Mutating a nanobody against a DUF6881 domain-containing protein

The target is a DUF6881 domain-containing protein from Undibacterium.

Target sequence: MKSKFVDQKLVRNMRYFQVDWLQENDEYPITIFAEIDDEGWEIRKIEVFRDRHKGFAENFEDEGETMLGEKPWPEIEVIVSDDQFKARELSSAEFESEWLKRFENS

Starting nanobody, numbered sequentially along the chain: QVKLQESGGGLVQPGESLTLSCAVSVRSFRLYELGWYRQAPGKQREMVASISRRGNTDYLDSVKGRFTVSRDNTKNTVKLQMNSLKPEDTAIYYCNADLNQGVPTLDYWGQGTQVTVSS

Here is the predicted structure of the unmutated complex.
């Protein structure tokens, strides 16, 4: 029964990351918190800038300072192979804590 | 559906000028960093010019004062004005659009346009 298999395909295993970007340009974030699905797509994202303001996105159609990417992430090992980036995997609770604070300047 | 299409390449004499243009089909073009890269045969691809979402520019040292990058957020285009061209500027020139959201592989590349400066 095809519909049963389609429903099971919609169950997504989310992963959560903190990526620190070691760079000196104030136009770009210094830290990214991301919720990533099992195909590598950004589902929610918070960008933290050097002056501590934050951008965030949760819908592909969101238009602001921060938007969800238009292609999937590579494997995290590819990202951190560039020494500009440091990453750690977060629990869902750690990500949700940061998400709840997205309106705060830190 | 993202498409970057370069135009304006060609064969010129030393000292002449060319304008490269790139049409960039992305959502929210204003958020992208745009750039021009070039690759000569047997060499690594190198950044030639970039322009940030705020309009801040950066250039390869050897082209400063001769090349100017600009963007038009109404037409979703980025241009490279190349003046005082030299034989060493001969390369395939590529347009790049990068969302710059902290993941270095979330960028897009054009197919390239050949610029040849006769020696």
């Amino acid at each position: 029964m095809k519909s049963k298999f389609v429903d099971q395909k919609l169950v997504r295993n989310m992963r959560y990351f903190q990526v620190d970007w070691l760079q000196e340009n104030d136009e770009y974030p210094i830290t990214i918190f991301a919720e990533i699905d099992d195909e590598g797509w950004e589902i929610r994202k918070i960008e933290v800038f050097r002056d501590r303001h934050k951008g965030f996105a949760e819908n592909f159609e969101d238009e602001g300072e921060t938007m969800l990417g238009e292609k999937p992430w590579p494997e995290i090992e590819v990202i951190v192979s560039d020494d500009q980036f440091k990453a750690r995997e977060l629990s869902s609770a750690e990500f949700e804590s940061e998400w709840l604070k997205r309106f705060e300047n830190s | 559906q993202v498409k970057l299409q370069e135009s304006g390449g060609g064969l010129v004499q030393p000292g002449e000028s060319l304008t490269l243009s790139c049409a960039v089909s992305v959502r929210s073009f204003r958020l992208y960093e745009l750039g021009w890269y070039r690759q000569a045969p047997g060499k690594q691809r190198e950044m030639v010019a970039s322009i940030s979402r705020r309009g801040n520019t950066d250039y390869l040292d050897s082209v400063k004062g001769r090349f100017t990058v600009s963007r038009d957020n109404t037409k979703n285009t980025v241009k490279l004005q190349m003046n005082s061209l030299k034989p060493e500027d001969t390369a395939i020139y590529y347009c790049n659009a990068d969302l710059n959201q902290g993941v270095p592989t979330l960028d897009y590349w054009g197919q390239g346009t050949q610029v040849t400066v006769s020696s």

All structures and binding outcomes here are computed predictions, and none has been measured.

The first step makes L31A/R54P in the starting design. L31 in CDR1 rests against target E65 and M67, while R54 in CDR2 lies on target E27 and hydrogen-bonds to it through its own backbone. Incorporating the pair is predicted to reduce affinity greatly, and it is dropped. No reliable pose emerges. Alanine may be too short to reach M67, and proline lacks a backbone NH to donate, so either could be responsible.

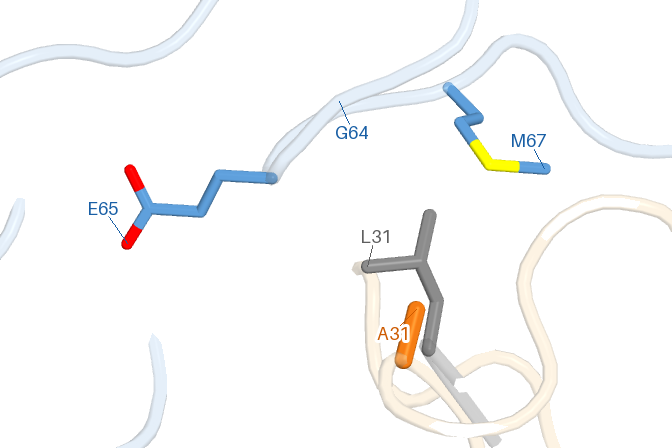
L31A with target G64, E65 and M67, showing the old side chain in gray, the new one in orange and target residues in blue. Each close-up shows one of several predicted models, with close polar atoms joined by dashes; the description keeps to bonds found in a majority of the models.

Next comes S52D, at a CDR2 serine that hydrogen-bonds to target E27. If this mutation is made, binding is likely to be much poorer, so the serine stays. The complex cannot be modelled with confidence, but the probable cause is a negative charge replacing a hydroxyl beside the glutamate.

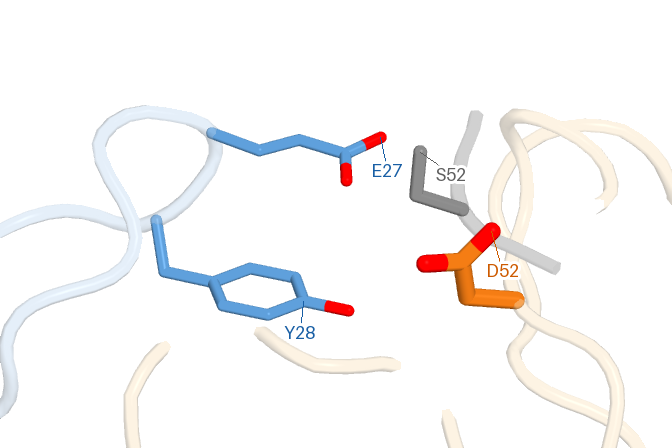
S52D with target E27 and Y28.

Y32D/L106I replaces a CDR1 tyrosine that hydrogen-bonds to target E70 and a CDR3 leucine that leans on target K71. In this variant, the binder's predicted hold is far weaker, and the starting design remains the current lead. The pose is uncertain. Repulsion between the aspartate and E70 is plausible, though the isoleucine may share the blame.

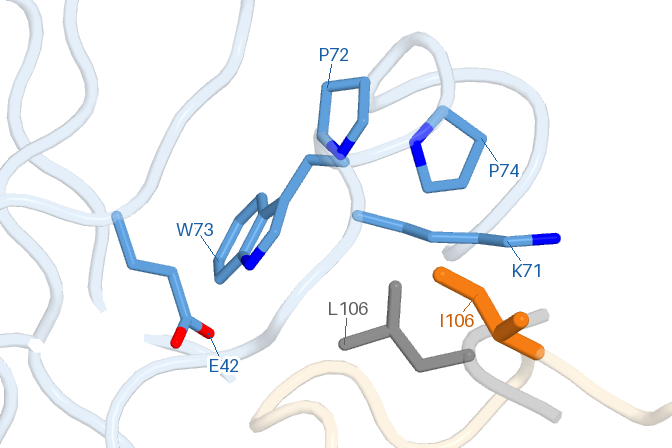
L106I with target E42, K71, P72, W73 and P74.

S52F/L99W puts aromatic rings in place of the serine bonded to target E27 and a CDR3 leucine touching target M67. Applied to the current lead, it is predicted to disfavor binding and is not kept. There is no dependable pose to inspect, so the lost hydroxyl and the added bulk are only candidate explanations.

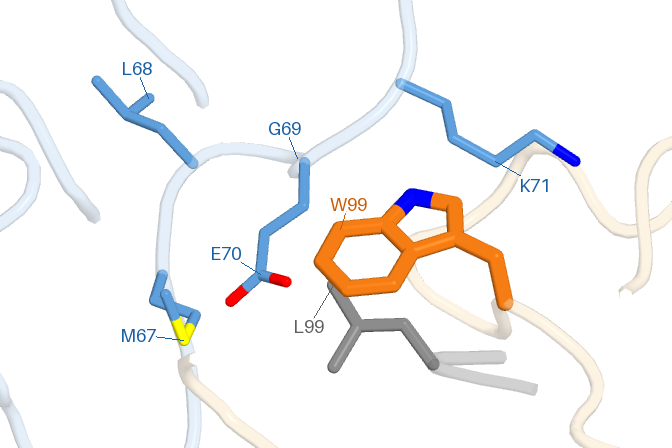
L99W beside the target stretch from M67 to K71.

Q101Y changes a CDR3 glutamine that sits against target E47. Engineered into the current lead, it is expected to preserve binding at about the same level, and it is not carried forward. The tyrosine rests on target W21 instead, perhaps trading one contact for another of similar worth.

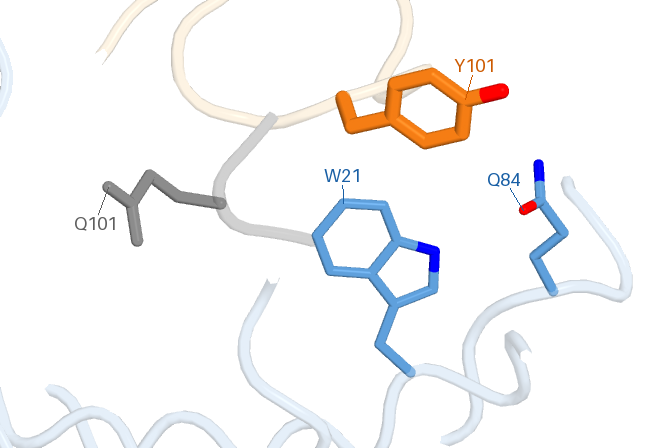
Q101Y with target W21 and Q84, the old binder overlaid on the new pose.

Q101H replaces the same glutamine next to target E47. Predicted affinity is similar to that of the current lead, which stays unchanged. Histidine keeps the E47 contact and adds a hydrogen bond to it, while binder R27 gains contact with target M67 and E70. These additions bring no evident benefit.

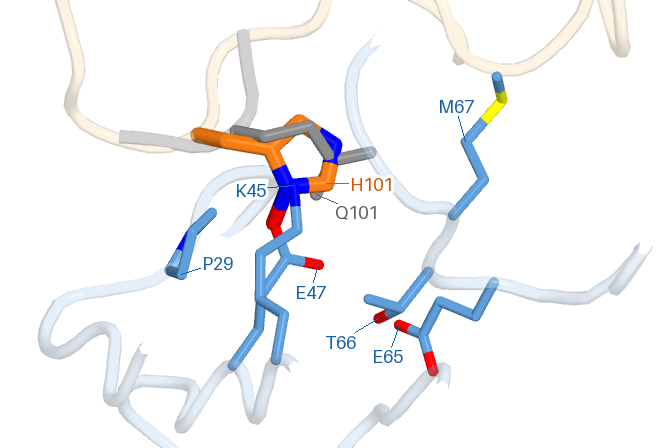
Q101H with nearby target residues, including K45, E47 and M67.

E33P/P104I alters a CDR1 glutamate that hydrogen-bonds to target Y28 and a CDR3 proline that touches target F85. Incorporating both is predicted to boost affinity, and the variant becomes the current lead. P33 only grazes Y28, but I104 lies against target K71 and W73, and binder V103 takes over the F85 contact. Binder L106 also reaches target E70, while binder Y32, L99 and Q101 each lose a contact. A better nonpolar fit around W73 may explain the gain, although neither mutation is tested alone.

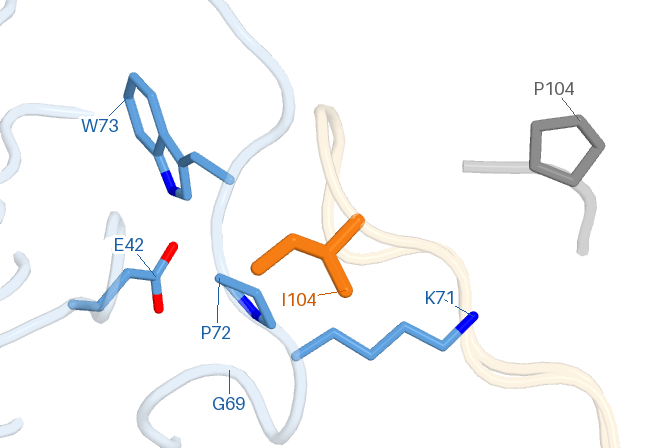
P104I with target E42, G69, K71, P72 and W73, the old binder overlaid on the new pose.

L31M/L106D replaces two leucines, the first touching target E65 and M67 and the second target E70 and K71. With these mutations, binding is likely to be better, and both are carried forward. M31 keeps the M67 contact, D106 forms a salt bridge with K71, and binder R27 gains a hydrogen bond to the backbone of target L68. Pairing an acid with the lysine is a plausible source of the improvement, though the methionine may contribute.

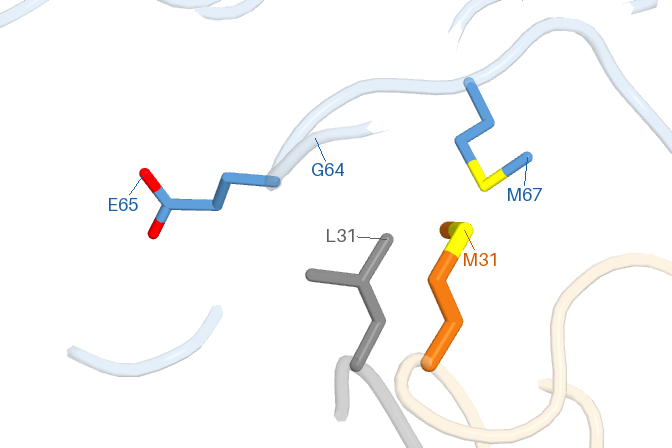
L31M with target G64, E65 and M67.

In S28G/I104H, the outgoing CDR1 serine touches target M67 and hydrogen-bonds to E70, and the isoleucine covers target G69, K71 and W73. The variant's modelled hold on the target is much weaker, and it is set aside. G28 just brushes M67, H104 sits on target W73 and P74, and binder Q101 loses hydrogen bonds to the target backbone at L68 and E70. A polar ring may seat CDR3 less well, but this step alone cannot separate the two mutations.

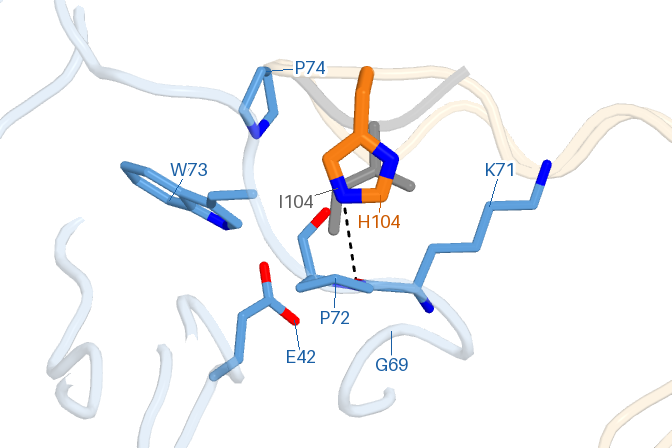
I104H with surrounding target residues, including K71, W73 and P74.

G102D adds a side chain to a CDR3 glycine in faint contact with target W21, I32 and F85. On the current lead, it strongly disfavors predicted binding, so glycine is retained. The aspartate presses on W21 and comes close to the like charge of target E47, while binder N100 loses contact with target W21 and Y28. A carboxylate probably fits badly in a largely nonpolar spot bordered by another acid.

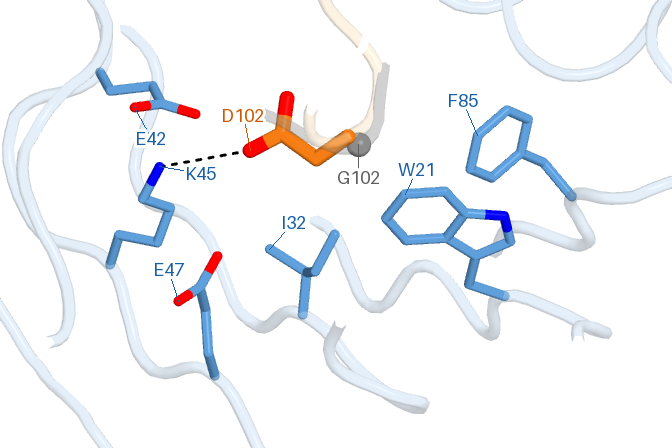
G102D with target W21, I32, E42, K45, E47 and F85.

S28N/T105A changes the serine that contacts target M67 and E70, along with a CDR3 threonine that skims target K71. Engineered into the current lead, the pair is predicted to loosen binding and is discarded. N28 still touches M67 but makes no hydrogen bond to E70, A105 has no lasting contact, and binder R27 loses its bond to the backbone of target L68. The contacts do not settle which loss matters.

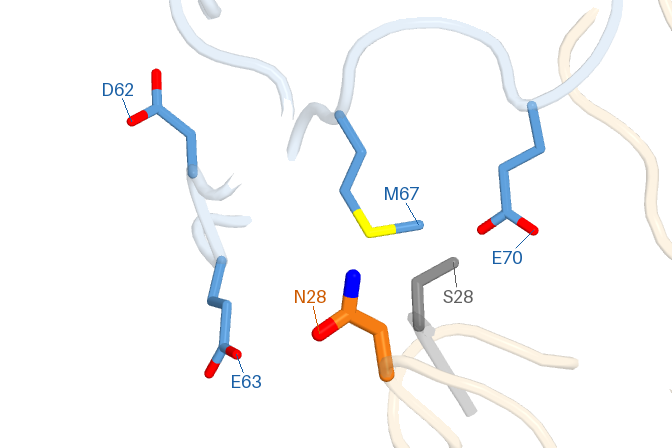
S28N with target D62, E63, M67 and E70.

L99R/Y108F acts on CDR3, where L99 now rests on target E70 and Y108 hardly reaches target K71. Computed affinity is far lower than for the current lead, and neither mutation is kept. R99 lies on target M67 and hydrogen-bonds to its backbone, while F108 grazes E70. In CDR2, R53 gains a salt bridge to target E27 but leaves target Y28, and R54 loses its hydrogen bonds to target D26 and E27. The new contacts may come at the expense of CDR2's fit.

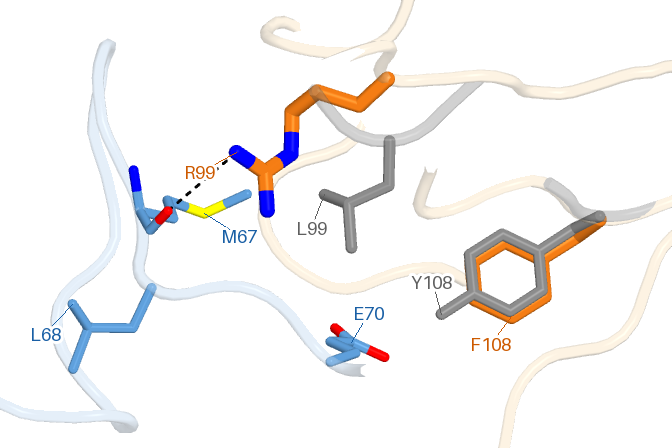
L99R/Y108F with target M67, L68 and E70, the old binder overlaid on the new pose.

L99F/D106G replaces the same leucine on target E70 and the aspartate paired with target K71. Incorporating them is expected to reduce affinity, so the current lead stands. Both new residues make only marginal contact with those partners, and binder Q101 and I104 come away from target G69. Losing the salt bridge is a likely cost, which a regained hydrogen bond from binder Y32 to E70 apparently fails to repay.

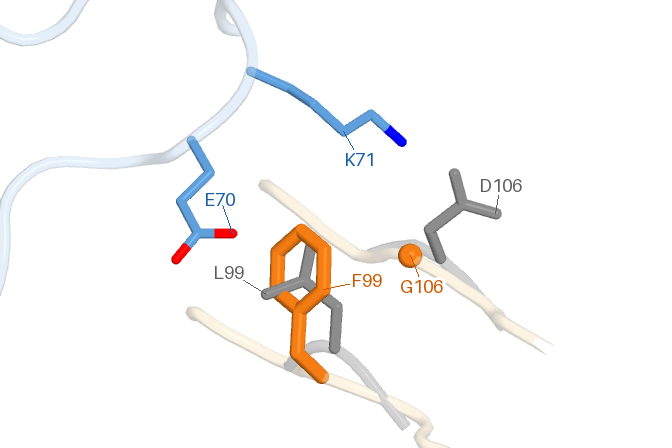
L99F/D106G with target E70 and K71.

S28G is now made alone, removing the side chain of the serine that touches target M67 and hydrogen-bonds to E70. With this mutation, binding is likely to be better, and the variant becomes the current lead. G28 has little contact with M67, but binder Q101 regains a hydrogen bond to that residue's backbone. Glycine may let CDR1 settle more comfortably. The result also points to I104H as the damaging part of the earlier S28G/I104H pair.

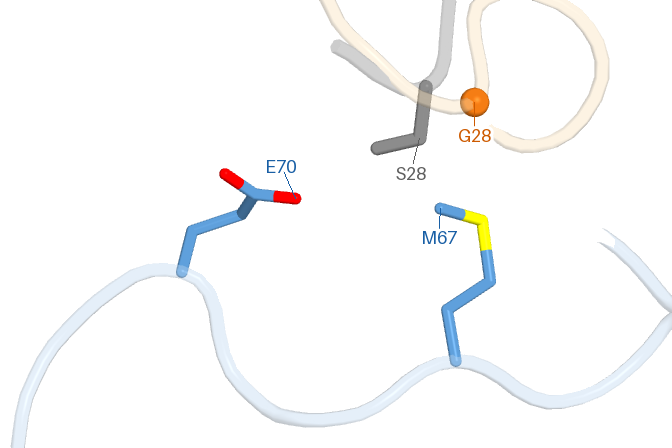
S28G with target M67 and E70.

G102T/I104T puts threonine in place of the glycine near target W21, I32 and F85 and the isoleucine on target G69, K71 and W73. In this variant, the binder's predicted hold is much weaker, and both mutations are rejected. T102 makes only glancing contacts, and T104 gives up the isoleucine's partners for a light touch on target P72 and P74. Together with the earlier steps, this suggests that position 102 has little tolerance for a side chain and that 104 prefers a sizeable nonpolar one.

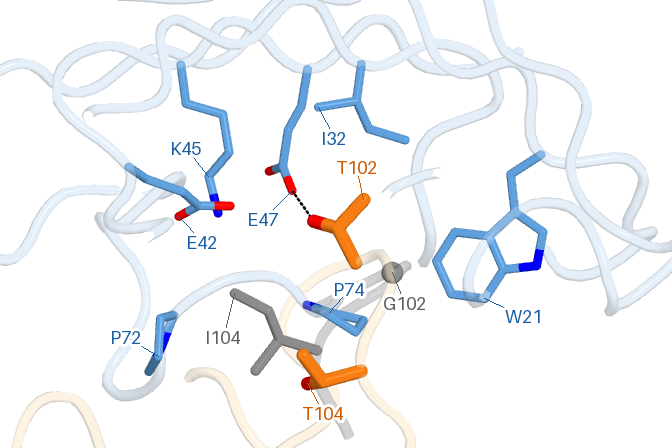
G102T/I104T with target residues including W21, I32, K45, P72 and P74.

Q101F/D106S replaces a glutamine that now touches target G69 and hydrogen-bonds to the target backbone at M67, L68 and E70, plus the aspartate bridging to target K71. Applied to the current lead, it is predicted to disfavor binding heavily and is dropped. F101 rests on L68 and G69, but its ring cannot replace the amide's hydrogen bonds, and S106 has no stable partner. Removing two polar anchors at once probably explains the decline.

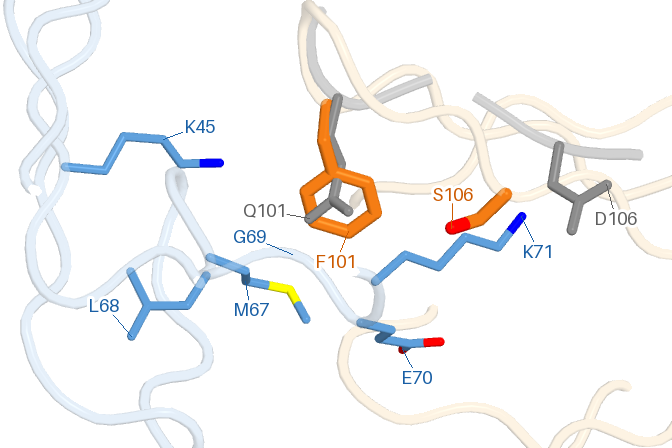
Q101F/D106S with target K45 and the stretch from M67 to K71.

R30K/R54F changes two arginines. R30 in CDR1 hydrogen-bonds to the backbone of target E63, and R54 bonds to target D26 and E27 while lying against the latter. Engineered into the current lead, the pair sharply loosens modelled binding, so both arginines stay. K30 scarcely reaches E63, F54 touches E27 without the hydrogen bonds, and neighboring binder R53 loses contacts with target E27 and Y28. These acidic loops plausibly favor arginine's combination of charge, reach and hydrogen-bond donors.

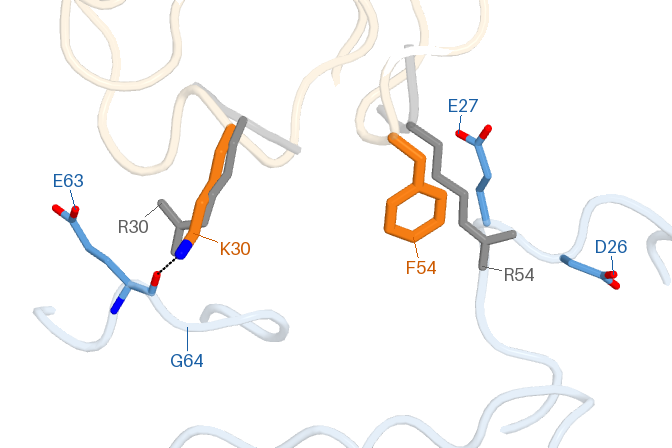
R30K/R54F with target D26, E27, E63 and G64.

M31L/P33E/Y108R restores two starting residues and adds an arginine to CDR3. Beforehand, M31 rests on target E65, P33 grazes target Y28, and Y108 has no persistent contact. Predicted affinity is higher than for the current lead, and all three mutations are kept. L31 touches both target E65 and M67, E33 has no steady partner, and R108 lightly contacts target E70. Better cover of M67 and extra positive charge near E70 may help, but their shares cannot be separated.

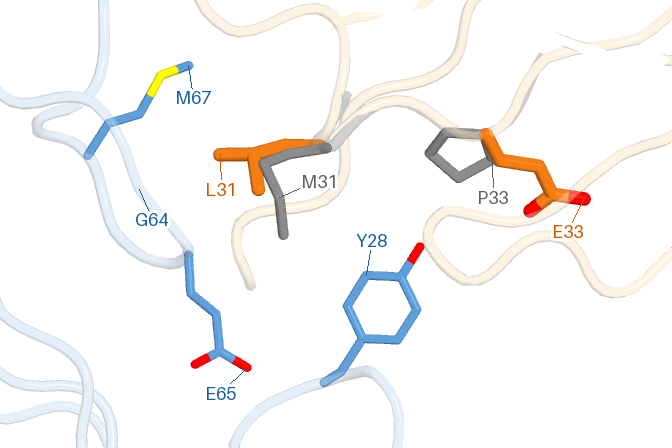
M31L/P33E with target Y28, G64, E65 and M67.

This last variant is the best design overall. It differs from the start by S28G/P104I/L106D/Y108R and is predicted to bind far better, with a confidently modelled interface.

Final sequence: QVKLQESGGGLVQPGESLTLSCAVSVRGFRLYELGWYRQAPGKQREMVASISRRGNTDYLDSVKGRFTVSRDNTKNTVKLQMNSLKPEDTAIYYCNADLNQGVITDDRWGQGTQVTVSS

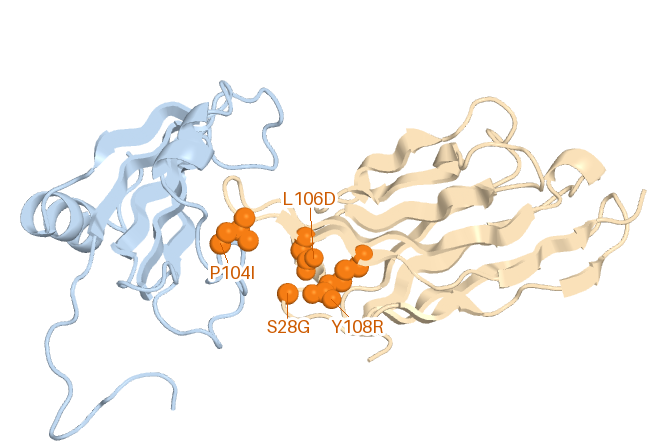
The final complex, with the target in pale blue, the binder in pale orange and side chains that differ from the start as orange spheres.

The predictions favor a binder that meets the target's acidic loops with hydrogen-bond donors and positive charge. In CDR2, S52, R53, R54 and N56 gather around target E27. In CDR1, R27 forms a salt bridge with target E70, both R27 and R30 bond to the target backbone, and glycine is favored at position 28. Binder Q101 adds a bond to the backbone of target M67. An acid suits binder position 106, where it has target K71 as a partner.

Nonpolar side chains carry much of the remaining interface. Binder L31 and L99 cover target M67, binder V103 sits on target W73, I79 and F85, and binder I104 lies against target E42, K71 and W73. The predictions favor keeping glycine at binder position 102 and avoiding acids at 52 and 102, next to target glutamates. Less directly, because the evidence comes from paired mutations, they also argue against polar residues at 104, larger residues at 99, aspartate at 32, and the loss of R54 or D106.